The target was a TIGR02646 family protein from Vibrionaceae. Its binding site combined a stretch of strand, bearing exposed leucines and lysines, with neighbouring loops and helices.

Target sequence: MRFIAKKNEPLSLRNYRSSAGATFEGLPSKVKTDIKNQLLDEQGHTCAYCMQQIKFEAMKVEHWLPQSSNNNKSSTLDYKNLLGCCEGNEKKHDKKKDIRTCDTKKANDLIKFSPANPRDEINRKIKYLSSGKILSQDQVFNLDIENKLNLNLGVMVENRKVALESIKSRLNQLSGDKRCKSKIQKLLDKVSNKGRGNKYTPFYGVAIDYLNKKLR

Starting binder: SIDDLDLAETEKLAEILQKRLIALYKALEEAKKNGDDDGGPNSPITRAIKATEAAFDKVYKALQKKPD

In silico complex, binder last:
Amino acid sequence: MRFIAKKNEPLSLRNYRSSAGATFEGLPSKVKTDIKNQLLDEQGHTCAYCMQQIKFEAMKVEHWLPQSSNNNKSSTLDYKNLLGCCEGNEKKHDKKKDIRTCDTKKANDLIKFSPANPRDEINRKIKYLSSGKILSQDQVFNLDIENKLNLNLGVMVENRKVALESIKSRLNQLSGDKRCKSKIQKLLDKVSNKGRGNKYTPFYGVAIDYLNKKLR
Amino acid sequence: SIDDLDLAETEKLAEILQKRLIALYKALEEAKKNGDDDGGPNSPITRAIKATEAAFDKVYKALQKKPD
């Protein structure tokens, strides 16, 4: 999970929201397309919660504040409340445990912090361990991570561990002193910015957390 | 003490304490639902949560200081 800088809403969404009886379920195909494309752009084609790669044809539009909260119409069509998420194993089953993650697991639950709210300072709330586990110092958010988002599911932990080993390998391939702060900073800048295809590296928050530790 | 642990040991302790907190919060929720505990400051589960949170906070802060 990493901070997402929201852009101004798509003009097509703003215009639709002004129409009588506007609902999220009633979104015209073109408006939904504009939303999905802007979410992908803002998030560098990564899930808002787990940072796995997402694609236009294989993503969900997440309401951070759930639609079932029924407070008002503007919340369900508020672009700042919308996130792009992975499918979260929605169509998969395991006899021993719930393997749903992210938006699919969260469903109508509330979580304490949003990656899209700069006041929540999500980058300061999250720590990635060498094991691939994700933790927060905030105990309520630790429960949200574990239970409402299921982000410590074994396959997700393993995916983050692979991403960590990848960034360690890239750092080791740089010639000269591995402790050279300018080389570490250069790699940090590369993973902190979108690359080819306007994409972040999947699980890029893990790489950033590791490289920041190396610079301290 | 925490200062004597290496990074891997400190991370493992943080994971153990997190798992304990998850179990304690689940136990408190069930006890409240059943009317067996109100979650007040004298609750044995609430006291265990507070003690475990204090330990977790110390270990979490130590993770910031441990070399990789």
């Amino acid at each position: 999970m990493r901070f997402i800088a929201k852009k101004n809403e798509p003009l097509s969404l703003r215009n639709y929201r002004s129409s009588a009886g506007a609902t999220f379920e009633g979104l015209p195909s073109k408006v939904k397309t504009d939303i999905k494309n802007q979410l992908l752009d803002e998030q560098g084609h990564t899930c808002a919660y787990c940072m796995q790669q997402i694609k236009f044809e294989a993503m969900k539009v997440e309401h951070w504040l759930p639609q079932s909260s029924n407070n008002n119409k503007s919340s369900t069509l508020d672009y700042k409340n919308l996130l792009g998420c992975c499918e979260g194993n929605e169509k998969k089953h395991d006899k021993k445990k719930d393997i749903r993650t992210c938006d699919t697991k969260k469903a109508n639950d509330l979580i304490k912090f949003s990656p899209a709210n700069p006041r929540d300072e999500i980058n300061r709330k999250i720590k990635y361990l060498s094991s691939g586990k994700i933790l927060s110092q905030d105990q309520v958010f630790n429960l949200d991570i574990e239970n409402k988002l299921n982000l410590n599911l074994g396959v997700m932990v393993e995916n983050r561990k692979v991403a960590l080993e990848s960034i360690k390998s890239r750092l080791n391939q740089l010639s000269g002193d591995k402790r050279c702060k300018s080389k570490i900073q250069k790699l940090l800048d590369k993973v902190s910015n979108k690359g080819r295809g306007n994409k972040y590296t999947p699980f890029y928050g893990v790489a950033i957390d590791y490289l920041n530790k190396k610079l301290r | 003490s925490i200062d004597d642990l290496d990074l891997a040991e400190t991370e493992k302790l943080a994971e153990i304490l997190q798992k304990r907190l998850i179990a304690l919060y689940k136990a408190l929720e069930e006890a409240k639902k059943n009317g067996d505990d109100d979650g007040g400051p004298n609750s044995p589960i609430t006291r265990a949560i507070k003690a475990t949170e204090a330990a977790f906070d110390k270990v979490y802060k130590a993770l910031q200081k441990k070399p990789d």

The binder had 68 residues, so all higher numbers belong to the target. Its first helix met the target's Leu129, Leu135 and Leu143, while its second reached Lys127, Leu135 and Gln139. All structures, and all judgements of whether binding rose, fell or held, came from computation rather than measurement.

Tyr60→Ser/Leu63→Met, in the second helix, gave a much lower predicted affinity. Tyr60 had lain across Lys127, Leu135, Ser136 and Gln137, whereas serine only grazed Gln137. Residue 63 shifted from Lys127 to Leu129, and Glu11 stopped packing against Ser130. Losing the broad aromatic surface was the likeliest cause.

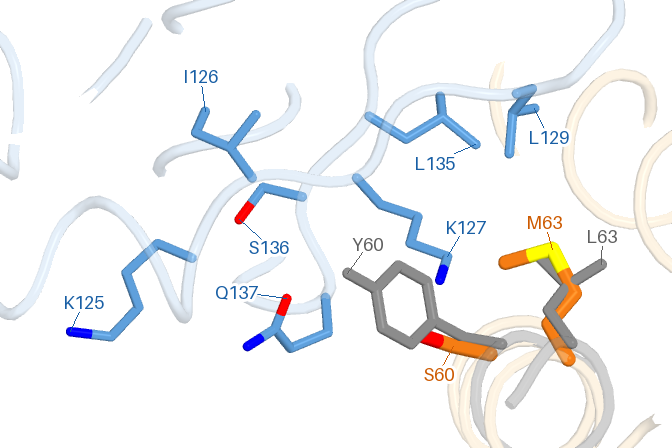
Tyr60→Ser/Leu63→Met near Lys127, Leu129 and Leu135, with old side chains gray, new ones orange and target residues blue. Dashes in these pictures mark polar contacts in a single prediction; some don't hold up in repeat predictions, and the text doesn't count them.

Tyr25→Asn/Phe56→Met, one mutation in each helix, was strongly disfavored by the calculation. Asn25 still touched Leu143, but Met56 gave up the ring's packing against Leu135 and Gln139 and merely brushed Asn142. Leu21 gained contact with Gln139, while Leu63 left Lys127. A flexible chain seemed a poor substitute for the ring at 56.

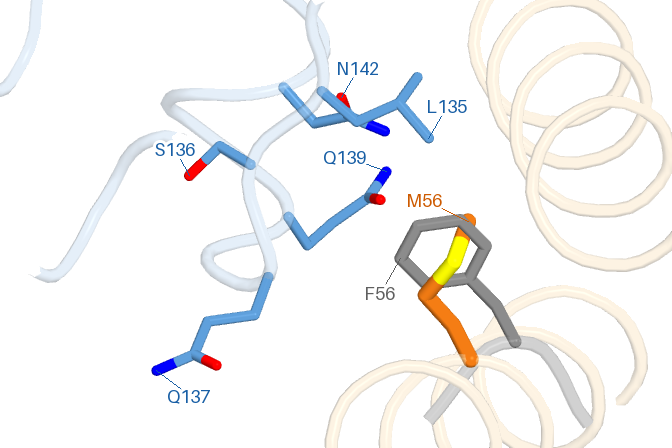
Phe56→Met near Leu135, Gln139 and Asn142.

Glu15→Asp/Phe56→Tyr left predicted affinity about the same. In the first helix, the shorter Asp15 traded Leu129 packing and a hydrogen bond to Ser131 for a salt bridge with Lys133. Tyr56 left Leu135 but kept Gln139 and hydrogen-bonded to the Ser136 backbone. Gains and losses may have cancelled, and neither mutation was retained.

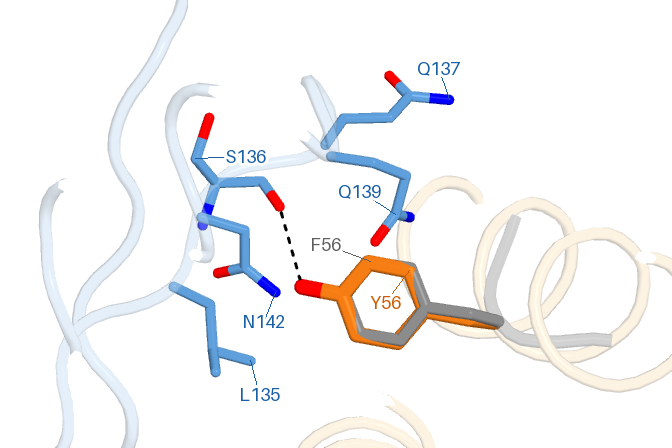
Phe56→Tyr near Leu135, Ser136 and Gln139.

With Gln18→Asn/Asp68→Lys, the modelled interaction was essentially unchanged. Asn18, in the first helix, stayed against Leu135 and added a hydrogen bond to Asn142, and Glu11 gained a salt bridge with Lys213. Terminal residue 68 scarcely reached the target in either form. The added bonds brought no evident benefit, and the starting design remained the best design so far.

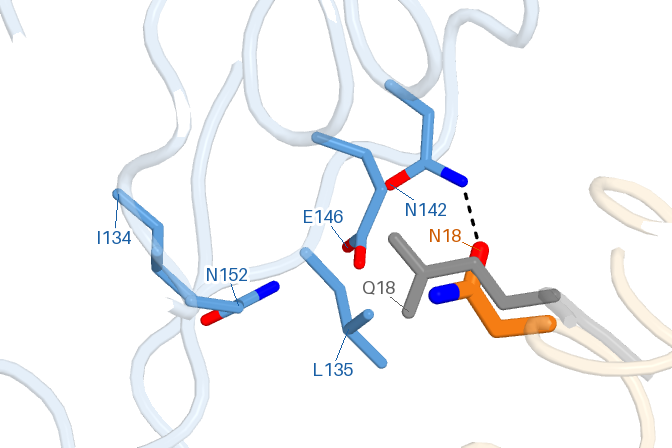
Gln18→Asn near Leu135 and Asn142.

Ile22→Glu/Glu53→Ile/Tyr60→Gln/Leu63→Phe was expected to be a far weaker binder. It could not be placed reliably, so only its former contacts offered clues. Besides removing the Tyr60 ring, it put an acid where the first helix's Ile22 had packed against Leu143 and Glu146, plausibly repelling the latter.

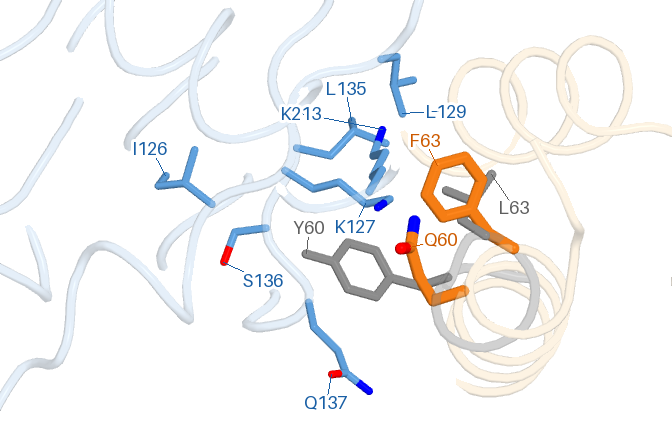
Tyr60→Gln/Leu63→Phe, overlaid on the earlier design's pose, near Lys127 and Leu135.

Predicted affinity fell sharply for Glu11→Arg/Glu53→Asn, and no dependable binding mode emerged. Glu11, in the first helix, had packed against Leu129 and hydrogen-bonded to the side chain and backbone of Ser130. Arginine, mainly a hydrogen-bond donor, was unlikely to replace that acceptor, although the second helix's contact between Glu53 and Gln139 was also altered.

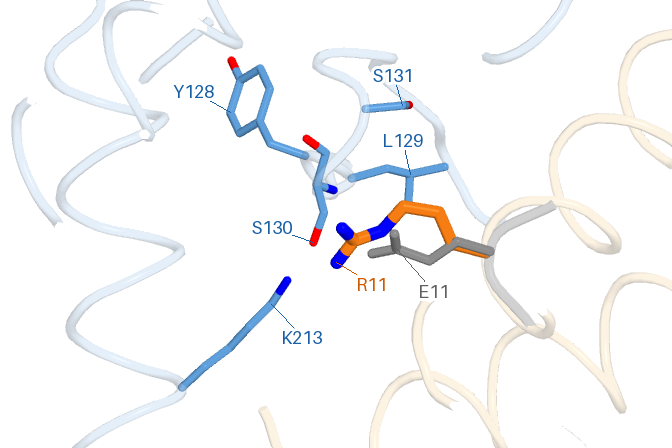
Glu11→Arg, overlaid on the earlier design's pose, near Leu129 and Ser130.

The calculation heavily disfavored Glu11→Asp/Ala14→Phe/Lys61→Glu/Leu63→Asn, leaving its position on the target uncertain. Aspartate kept the charge but may have been too short to reach Ser130. Phenylalanine might also have crowded Leu135, which Ala14 had just skimmed, and Asn63 offered Lys127 less nonpolar surface.

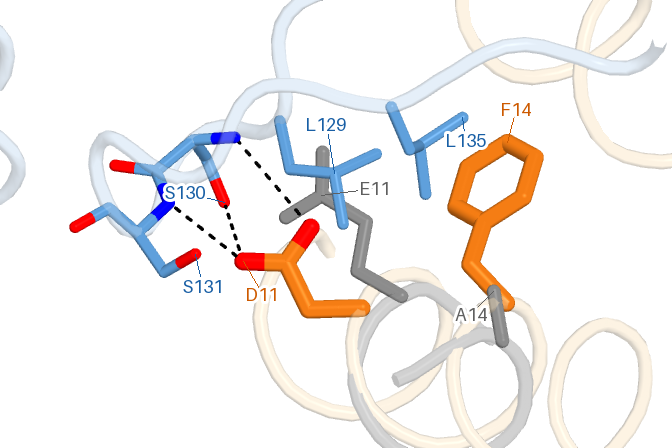
Glu11→Asp/Ala14→Phe near Ser130 and Leu135.

Leu7→Phe/Gln18→Tyr/Lys26→Asn/Glu53→Ser had a higher predicted affinity and became the best design so far. Gln18 had packed only against Leu135; tyrosine extended this packing to Asn142 and Glu146 and hydrogen-bonded to Glu146 and Asn152. Previously unengaged first-helix positions also joined in, Phe7 resting against Lys213 and Asn26 hydrogen-bonding to Asn147, while Ser53 largely withdrew from Gln139. Tyrosine's ring and hydroxyl appeared to suit its mixed nonpolar and polar surroundings, but the mutations could not be credited separately.

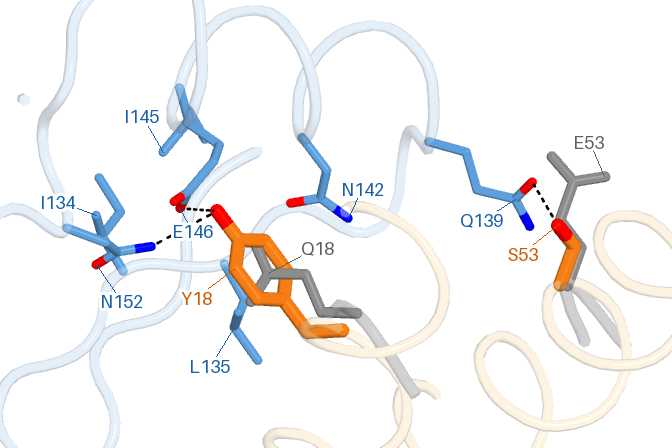
Gln18→Tyr/Glu53→Ser near Leu135, Gln139, Glu146 and Asn152.

Against this new reference, Glu11→Leu/Tyr18→Trp/Tyr25→Leu/Tyr60→Met made the modelled interaction much weaker, with no trustworthy placement. Leucine could not reproduce Glu11's hydrogen bonds to Ser130, tryptophan lacked the Tyr18 hydroxyl, and the rings against Leu143 and Leu135 at 25 and 60 were gone. Any of these could have contributed.

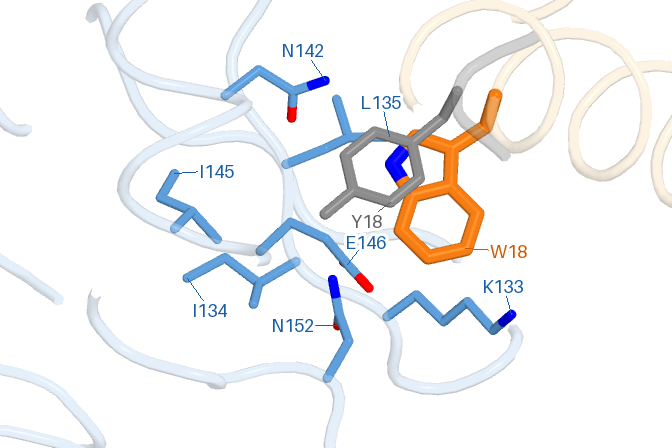
Tyr18→Trp near Leu135, Glu146 and Asn152.

Tyr18→Glu/Asn26→Asp/Phe56→Thr/Gln64→Lys was likewise expected to bind far more weakly, and its pose was unresolved. The rings at 18 and 56 no longer covered Leu135. Like charges may have added to the cost, since Glu18 would lie near Glu146, and Lys64, in the second helix, near Arg216.

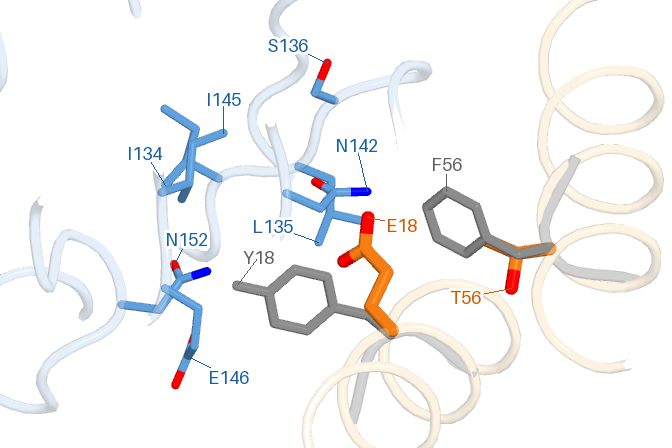
Tyr18→Glu/Phe56→Thr, overlaid on the earlier design's pose, near Leu135 and Glu146.

For Ala14→Gly/Tyr60→Leu/Leu63→Phe/Gln64→Ile, predicted affinity was much lower and the model settled on no convincing complex. Leucine was nonpolar but probably could not span Lys127 to Gln137 as Tyr60 had. Glycine may also have destabilized the first helix.

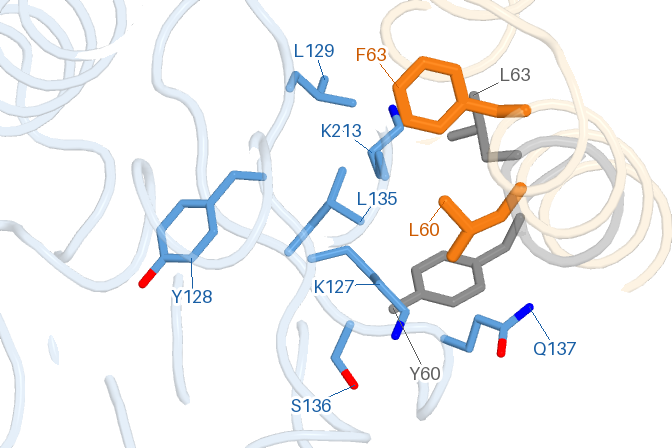
Tyr60→Leu/Leu63→Phe near Lys127, Leu135 and Gln137.

Tyr18→Leu/Ser53→Thr/Phe56→Leu/Tyr60→Ser was strongly disfavored in the calculation. Leu18 retained only Asn142, Thr53 and Leu56 packed against Gln139, and Ser60 hardly touched it. Asn26 also lost its bond to Asn147. None of the residues replacing the rings reached Leu135, which suggested that covering this leucine was central to the interface.

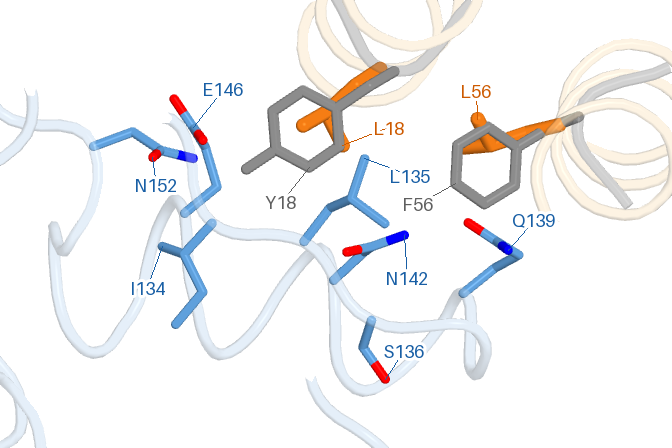
Tyr18→Leu/Phe56→Leu near Leu135, Gln139 and Asn142.

The modelled interaction weakened greatly with Glu11→Asp/Glu15→Lys/Tyr18→Trp/Tyr60→Phe, for which no credible pose was found. Positions 18 and 60 stayed aromatic, so rings alone were not enough. Their hydroxyls were missing, however, the acid facing Ser130 was shortened, and Lys15 brought a positive charge towards Lys133.

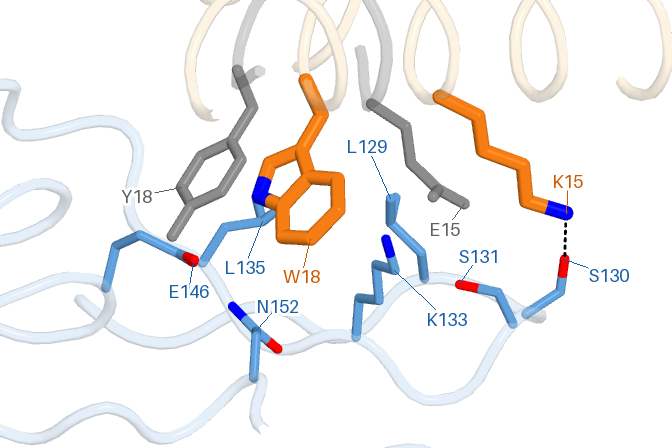
Tyr18→Trp/Glu15→Lys near Lys133, Glu146 and Asn152.

Phe56→Met/Tyr60→Ala was expected to be a much weaker binder and could not be positioned with confidence. The first helix was untouched, so the result pointed to the second helix's rings, on neighbouring turns, which had both pressed against Leu135.

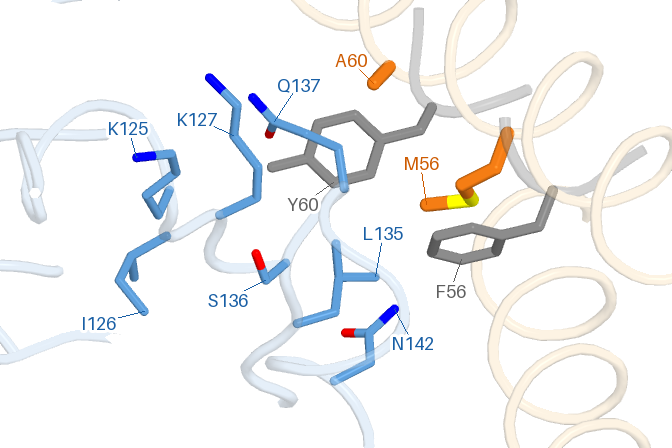
Tyr60→Ala/Phe56→Met near Lys127, Leu135 and Gln137.

Phe56→Tyr/Gln64→Asp was favored by the calculation and was carried forward. Tyr56 exchanged Leu135 for packing against Ser136 and Gln139, and hydrogen-bonded to Asn142 and the Ser136 backbone. Gln64 had made a backbone hydrogen bond with Arg216, whereas Asp64 formed salt bridges with Lys127 and Arg216. Since Tyr56 had earlier appeared in a neutral mutant, this charge pairing was an attractive explanation, though the background and accompanying mutation differed.

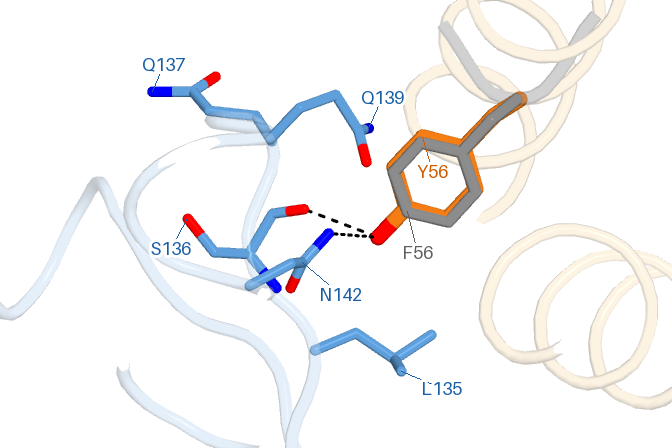
Phe56→Tyr near Ser136, Gln139 and Asn142.

Tyr25→Met/Asp37→Pro made little difference to predicted affinity and was not kept. Methionine packed against Gln139 and Leu143 as tyrosine had, suggesting that a ring was dispensable there. Loop residue 37 stayed clear of the target, and Leu63 lost contact with Lys127 at no apparent cost.

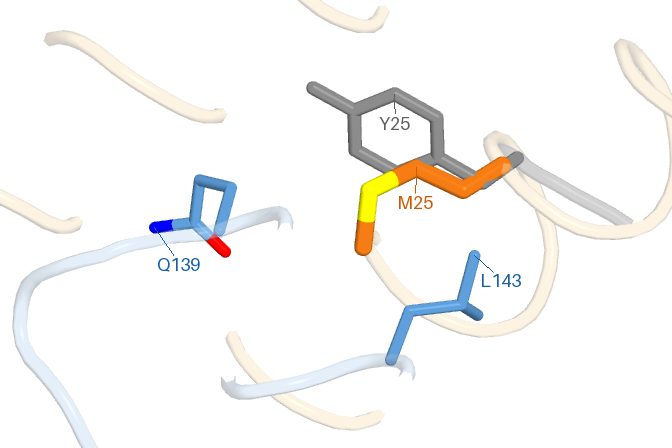
Tyr25→Met near Gln139 and Leu143.

The best design overall was therefore Leu7→Phe/Gln18→Tyr/Lys26→Asn/Glu53→Ser/Phe56→Tyr/Gln64→Asp, with a confidently modelled interface and a far higher predicted affinity than the starting binder.

Final binder: SIDDLDFAETEKLAEILYKRLIALYNALEEAKKNGDDDGGPNSPITRAIKATSAAYDKVYKALDKKPD

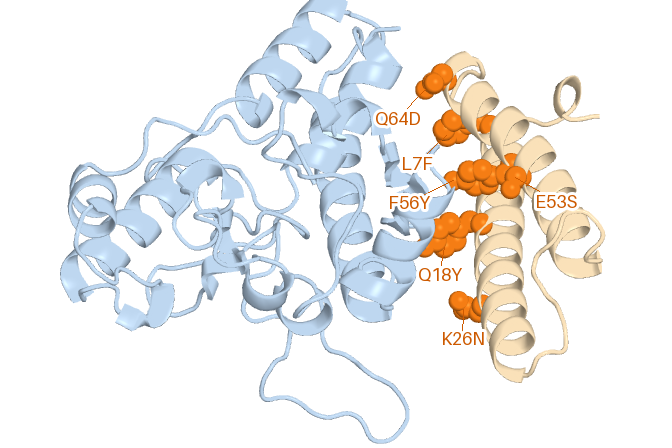
The final complex, with the target pale blue, the binder pale orange and side chains differing from the start as orange spheres.

Although every mutant combined several mutations, the predictions consistently favored aromatic residues around the target's Leu135 and Ser136. These were tyrosine at binder position 18, bonding to Glu146 and Asn152, tyrosine or phenylalanine at 56, and tyrosine at 60. They also favored acids at particular sites: a full-length glutamate at 11 for Ser130, glutamate or aspartate at 15 near Lys133, and aspartate at 64 for Lys127 and Arg216. Nonpolar packing against Leu143 came from Ile22 and either tyrosine or methionine at 25, while Phe7, Asn26 and Leu63 supplied contacts of less certain value. The calculations argued against replacing Glu11 or Tyr60, removing the ring at 56, or placing acids beside Glu146 and bases beside Lys133 or Arg216.